Side-chain changes in a minibinder against a bacterial nucleotidyltransferase domain

The site posed the problem of covering a largely nonpolar surface while accommodating the charges and backbone groups scattered through it. The target was a nucleotidyltransferase domain-containing protein from a Gemmatimonadota bacterium, and the site brought together side chains from helices, a strand and loops. The effects reported here came from computationally predicted structures, not measurements, and real binding may differ.

Target sequence: MPVTSNPELPTPEAVAAALGPHFDTRPEITAVFLYGSAVDGGPSRDLDFAVYVDRSRVPSSGDVDLALALAAEFSEALARPADVVVINDAPLALRYAASRGPVVMARDAEAVARFKERTWDEYCDFRPVALGYLREGW

Starting binder sequence: MTEEELLMKIIKEFMELIDYSKKNGISEELKEGLEEMEEKIEEAIPNPEMEKLMFLEASLYLLKQKVEKEVRLNQ

Here is the predicted structure of the unmutated complex.
Amino acid sequence: MPVTSNPELPTPEAVAAALGPHFDTRPEITAVFLYGSAVDGGPSRDLDFAVYVDRSRVPSSGDVDLALALAAEFSEALARPADVVVINDAPLALRYAASRGPVVMARDAEAVARFKERTWDEYCDFRPVALGYLREGW
Amino acid sequence: MTEEELLMKIIKEFMELIDYSKKNGISEELKEGLEEMEEKIEEAIPNPEMEKLMFLEASLYLLKQKVEKEVRLNQ
Repeated sequence: MPVTSNPELPTPEAVAAALGPHFDTRPEITAVFLYGSAVDGGPSRDLDFAVYVDRSRVPSSGDVDLALALAAEFSEALARPADVVVINDAPLALRYAASRGPVVMARDAEAVARFKERTWDEYCDFRPVALGYLREGW
Repeated sequence: MTEEELLMKIIKEFMELIDYSKKNGISEELKEGLEEMEEKIEEAIPNPEMEKLMFLEASLYLLKQKVEKEVRLNQ
């Protein structure tokens, strides 16, 4: 019996190639993460994107409108449903889940690294048992 | 923030989301999402654990975003 499944989802590399032109035309986007439905929130067959924005260009009041515009653009570019959330002020567990996902686009690799480092540092403070090995000086 | 404080925050925000959803009308899919969230919140009440509450907070945030997006698209 065949063991392989035939996943319908594109690879992160294919996603990055399809979205490149949209990233180039939107300087307010600092990074895009692809993340799964690891967080309970009503799972869907959609591709889930977390977008990290430059707050000097996008105030938090603009997050939902930007997310809607990007979802439409990404869905069209990928020929499949896409959901977008702006991640800058999301709860810690969501930021952590996004930070573990593939980086699909990054304008500034150091900004992405700093976002991941801050997020993981905050997560360690809330989950000391889970990260005790790191704190013990491995 | 303690587990009890986070749980109380989650409950308050969930009740606000229910009120918002009823006032604006939402799809059956989102109503089912709200019911699932209610079950998860109820399960957390007797024994709140920080890790589970943090995931529940994230899930509620995503559900709030879905509701807001649907309401805006229907305007």

The 75-residue binder met the target through its third helix. Near the start of that helix, E51 formed a salt bridge with target R127, and M54 lay against target L92 and Y123. In the middle, E57, A58, Y61, L62 and Q65 together covered target V85, A90, P91 and L94. Toward the C-terminus, E68, K69, R72 and L73 spanned target V64 and L68, with K69 hydrogen-bonded to the backbone of target V84 and R72 paired with target D65. Each variant was made from the running best, initially this design, and compared with it. All mutations were in the binder.

The first variant, E51D, left predicted affinity about the same. Aspartate kept the negative charge but was one methylene shorter, and it lost the salt bridge to target R127, while binder M54 picked up a contact with target A93. Either the bridge was worth little or the new packing offset its loss.

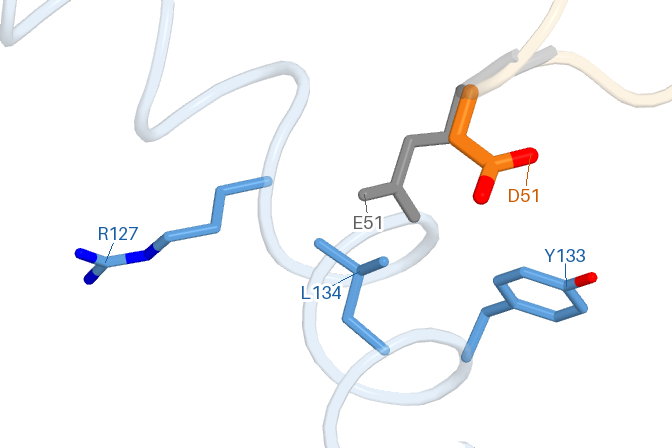
E51D near target R127, Y133 and L134, with the old side chain in gray, the new one in orange and target residues in blue. Only one of the repeated predictions is pictured each time, with dashes for its possible hydrogen bonds; the text counts only contacts that most of the models share.

The combination of E51Q, S59N, K66T and L73Y scored below the running best. No reliable binding arrangement was predicted, so the new contacts could not be assessed. The mutations removed the charge that had paired with target R127, shortened a lysine that had only grazed target D83, and put a bulky phenol where leucine had met target L68. S59 had made no consistent contact. The loss could not be assigned to any one change.

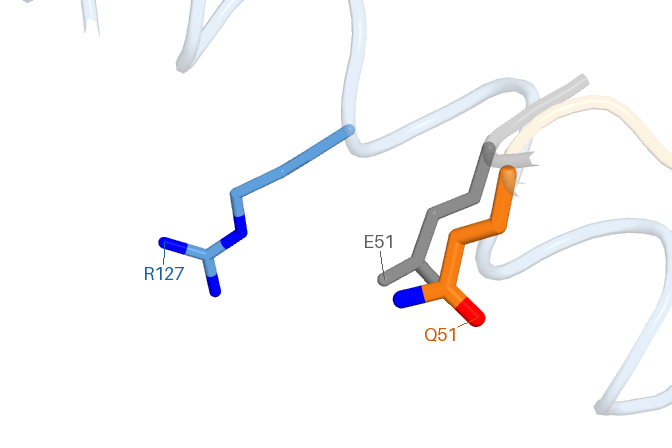
E51Q shown with target R127.

With K40Y, E51D, F55Y and E57K, the modelled interaction became much weaker. The binder's placement was again uncertain. K40, in the second helix, and F55 had lacked stable target contacts, whereas E57 had rested on target P91 and now carried the opposite charge. E51D alone had been neutral, which pointed toward the other mutations or the combination without identifying a cause.

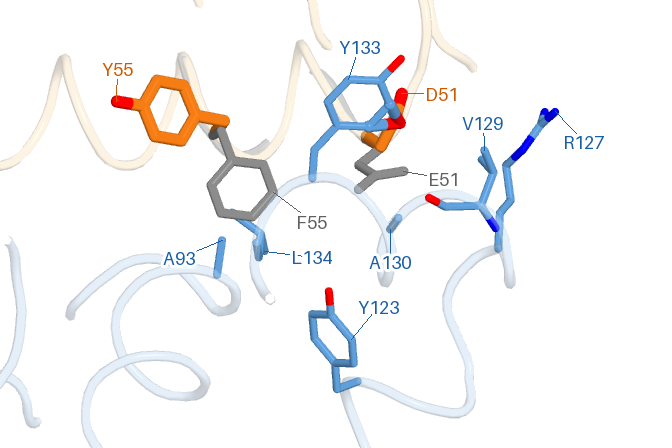
E51D and F55Y with target A93, Y123, R127, V129, A130, Y133 and L134.

A variant carrying F55R, E57D, L62I and R72Q had a strongly negative predicted effect. It gave no dependable model of the complex. Glutamine at 72 could not reproduce the arginine's salt bridge with target D65, aspartate shortened the side chain lying on target P91, and isoleucine altered the shape of the residue touching target V85 and L94. F55R also put a charge in place of an aromatic ring. Any of these could have contributed.

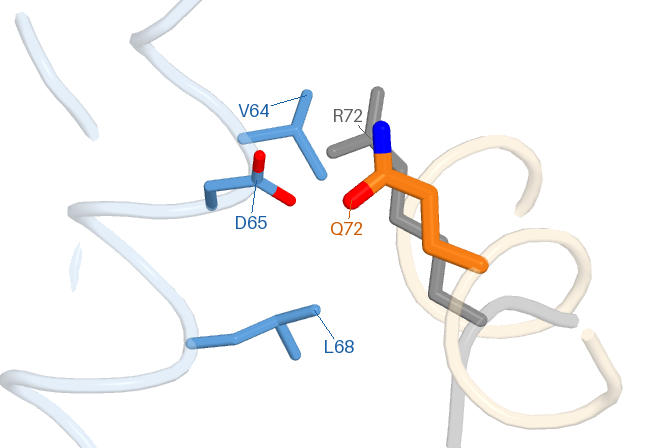
R72Q beside target V64, D65 and L68.

E51F on its own made no appreciable difference to predicted affinity. The ring lay against target F126 and R127, trading the salt bridge for nonpolar packing. Together with E51D, this suggested that position 51 tolerated quite different chemistries and that the design did not depend on its ion pair.

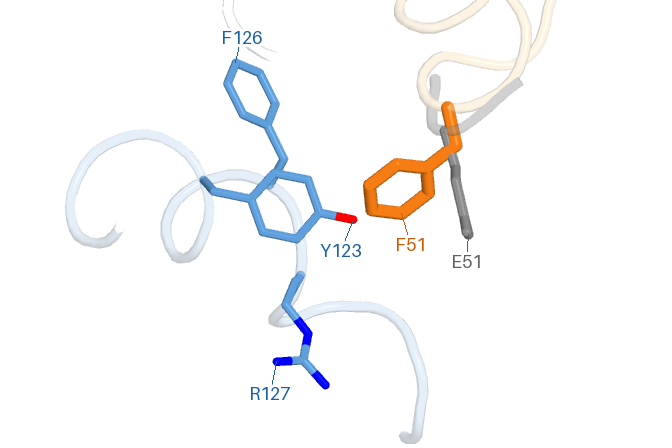
E51F alongside target Y123, F126 and R127.

Predicted affinity was lower when S59A, Y61W, L62Y and Q65A were introduced together. The complex could not be modelled with confidence. Y61 had covered target V85, A90, P91 and L94, with L62 sharing the valine and leucine and Q65 also touching the valine. Enlarging two adjacent side chains while trimming another may have spoiled the fit, although the individual effects were not separable.

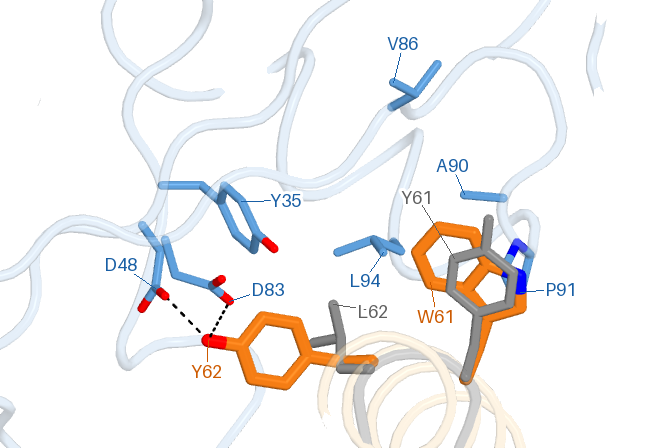
Y61W and L62Y with target Y35, D48, D83, V86, A90, P91 and L94.

The S59D variant scored level with the running best. Neither serine nor aspartate made a lasting contact with the target, consistent with a position on the third helix where an added charge had little to interact with.

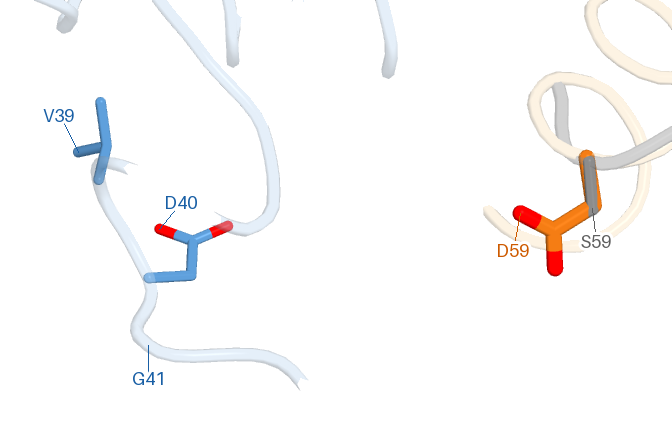
S59D and target V39, D40 and G41.

Next came E68L, for which predicted affinity was much higher. Both the glutamate and the leucine touched target V64, so the partner stayed the same while the chemistry changed. Leucine offered the valine a hydrocarbon surface and probably avoided the cost of partly stripping water from a carboxylate. It may also have relieved repulsion from the neighboring target D65. Elsewhere, binder M54 gained a contact with target A93. This variant became the running best.

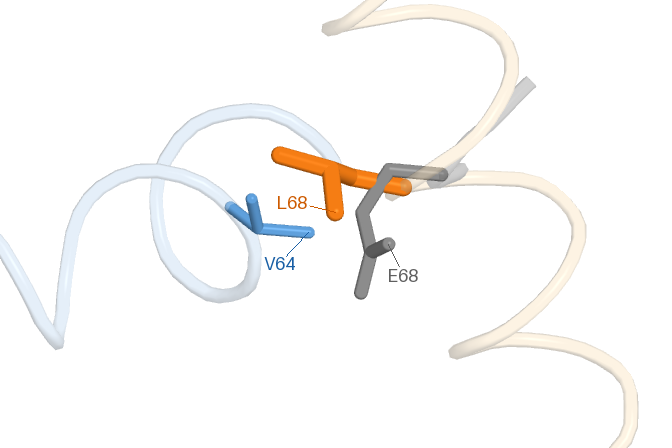
E68L next to target V64.

Changing the same position again, with L68F, weakened the modelled interaction. Phenylalanine still reached target V64, but binder F55 lost a contact with target V39 that was present in the running best. Hydrophobicity alone therefore seemed insufficient at 68. The larger, flat ring may have fitted the valine less well and shifted the helix. Leucine was retained.

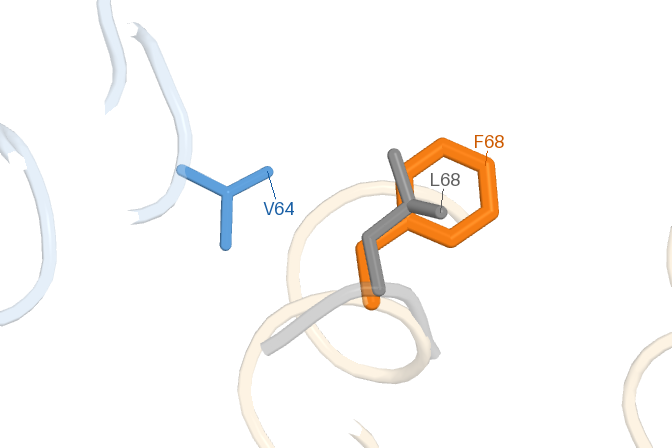
L68F next to target V64.

E51D was then tried in the E68L background, and its predicted effect was neutral. Here the glutamate had no persistent target contact and the aspartate did form a salt bridge with target R127, the reverse of the earlier pattern. Binder F55 lost its contact with target V39. That the bridge could come or go with no net change suggested it was a minor part of the interface.

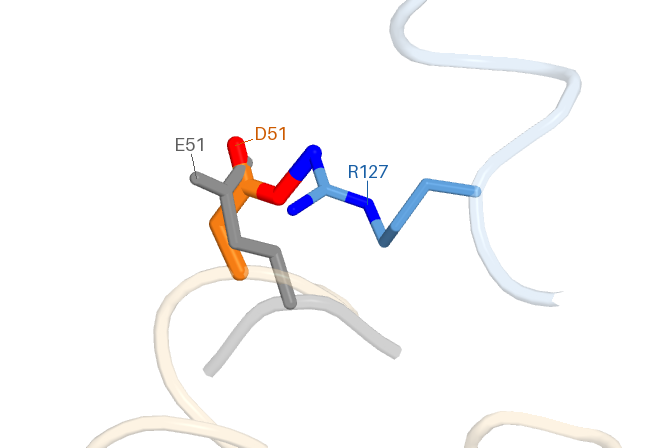
E51D in the E68L background, with target R127.

As a single mutation, Y61W scored above the running best. In that design the tyrosine had contacted target V85, A90, P91 and L94 and hydrogen-bonded to the backbone of target V86. Tryptophan kept the same packing partners and gave up the hydrogen bond, so its broader ring probably covered the nonpolar patch well enough to outweigh that loss. Target V85 also gained a contact from binder Q65 and lost one from binder L62. Tryptophan's earlier appearance in a weaker variant had come with other mutations and without E68L, and had been a poor guide to its effect here. Y61W was carried forward.

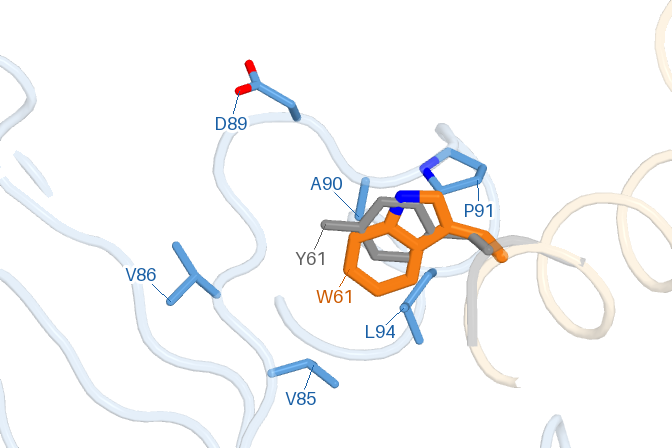
Y61W with target V85, V86, D89, A90, P91 and L94.

The set E13N, K22E, E35K and F55I strengthened the modelled interaction. Positions 13 and 22 in the first helix and 35 in the second made no regular target contact before or after. At 55, a phenylalanine resting on target V39 gave way to an isoleucine that only brushed target A93. These contacts did not explain the gain. Changes in surface charge or in the binder's own packing were possible causes, but no mutation could be credited separately. All four entered the running best.

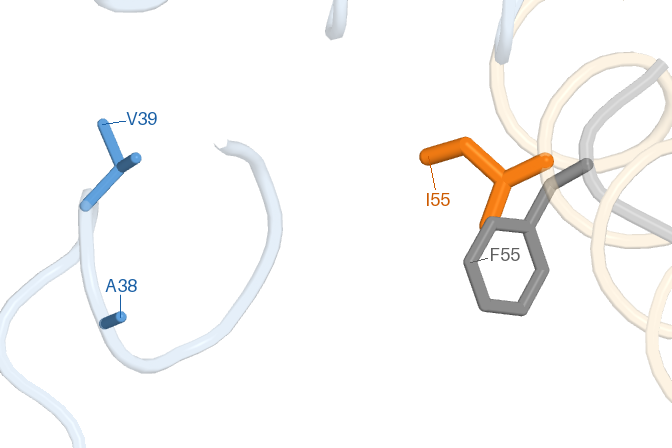
F55I near target A38 and V39.

Predicted affinity was essentially unchanged by E4L. This position, early in the first helix, engaged the target with neither side chain. Unlike the same substitution at 68, it gave the leucine no steady nonpolar partner, which probably accounted for the lack of benefit.

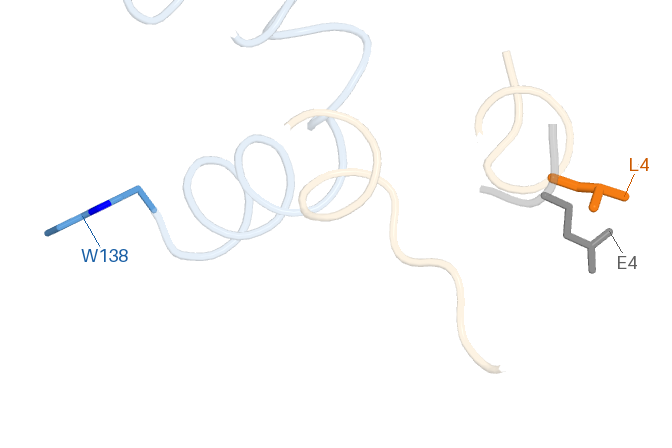
E4L shown with target W138.

For Q65Y, the predicted effect was negative. Glutamine had touched target V85, and tyrosine kept that contact while adding one with target A67 and a hydrogen bond to the backbone of target V86. The added contacts did not account for the decline. The ring may have crowded the interface a helical turn from binder W61, or its hydrogen bond may not have repaid the cost of burying a hydroxyl. Glutamine was kept.

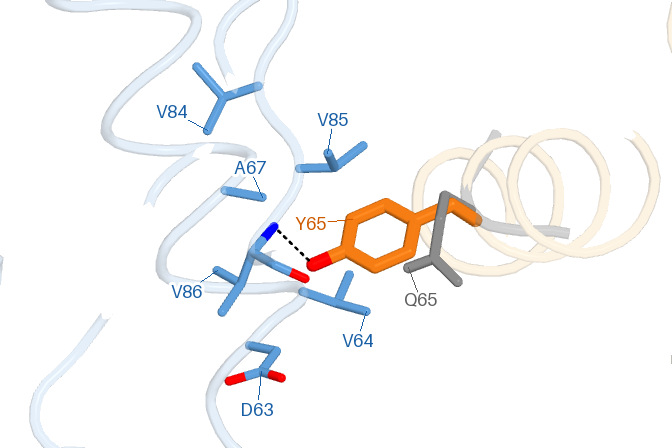
Q65Y among target D63, V64, A67, V84, V85 and V86.

E3V neither strengthened nor weakened the modelled interaction appreciably. Like its neighbor at 4, this first-helix position had no sustained contact with the target, whether it held an acidic or a nonpolar side chain.

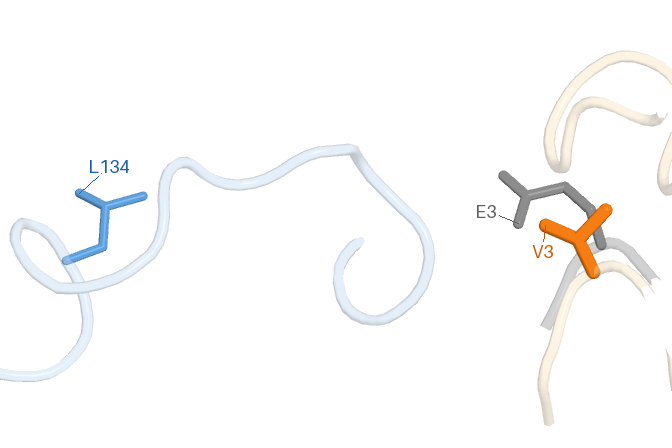
E3V shown with target L134.

The L73I variant scored about the same as the running best and was not adopted. Both isomers lay against target L68, suggesting that this contact near the end of the third helix was insensitive to where the side chain branched.

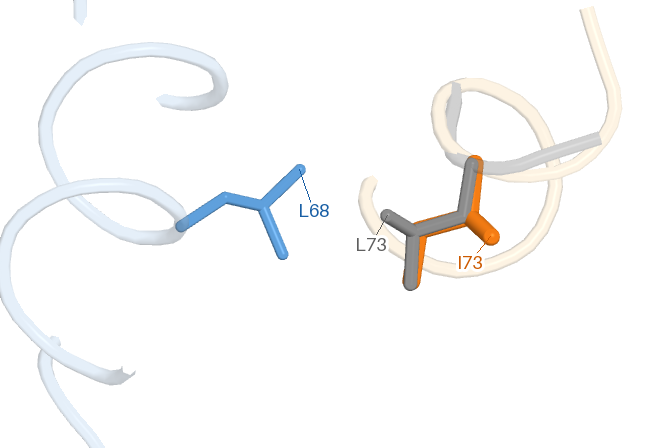
L73I beside target L68.

The best design overall combined E68L, Y61W, E13N, K22E, E35K and F55I. Its predicted affinity was much higher than that of the starting design, and its interface was modelled with confidence.

Final binder sequence: MTEEELLMKIIKNFMELIDYSEKNGISEELKEGLKEMEEKIEEAIPNPEMEKLMILEASLWLLKQKVLKEVRLNQ

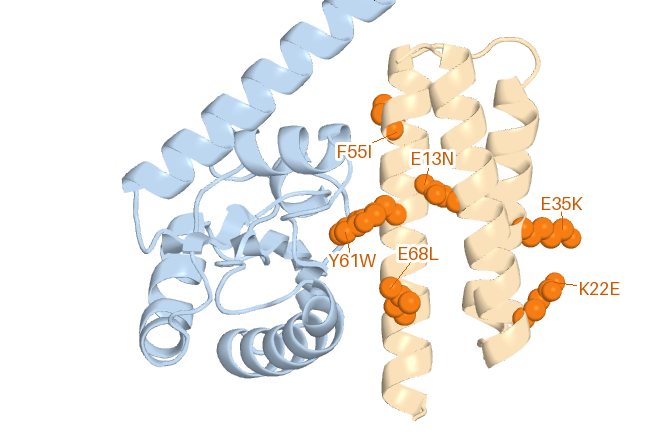
The whole final complex, with the target in pale blue, the binder in pale orange and side chains that differed from the start as orange spheres.

Overall, the predictions favored a helix presenting well-fitted nonpolar side chains along the site. The clearest preferences were for leucine at binder position 68, against target V64, and tryptophan at 61, over target V85, A90, P91 and L94. Binder E57, L62 and Q65 surrounded the tryptophan, touching target P91, L94 and V85, respectively. At one end, binder M54 met target L92, Y123 and F126, with binder M1 and M50 also reaching F126 and M50 touching target A130. At the other, binder K69 and R72 combined long aliphatic stems with positive charges paired to target D83 and D65, and K69 also bonded to the target V84 backbone. These supporting residues were not varied singly, so their importance was inferred from the structure. Leucine and isoleucine served equally at binder position 73, and position 51 accepted acidic or aromatic side chains. The predictions disfavored glutamate or phenylalanine relative to leucine at binder position 68, and tyrosine at 65, and they gave no reward for nonpolar side chains at 3 or 4, which lacked a steady partner on the target.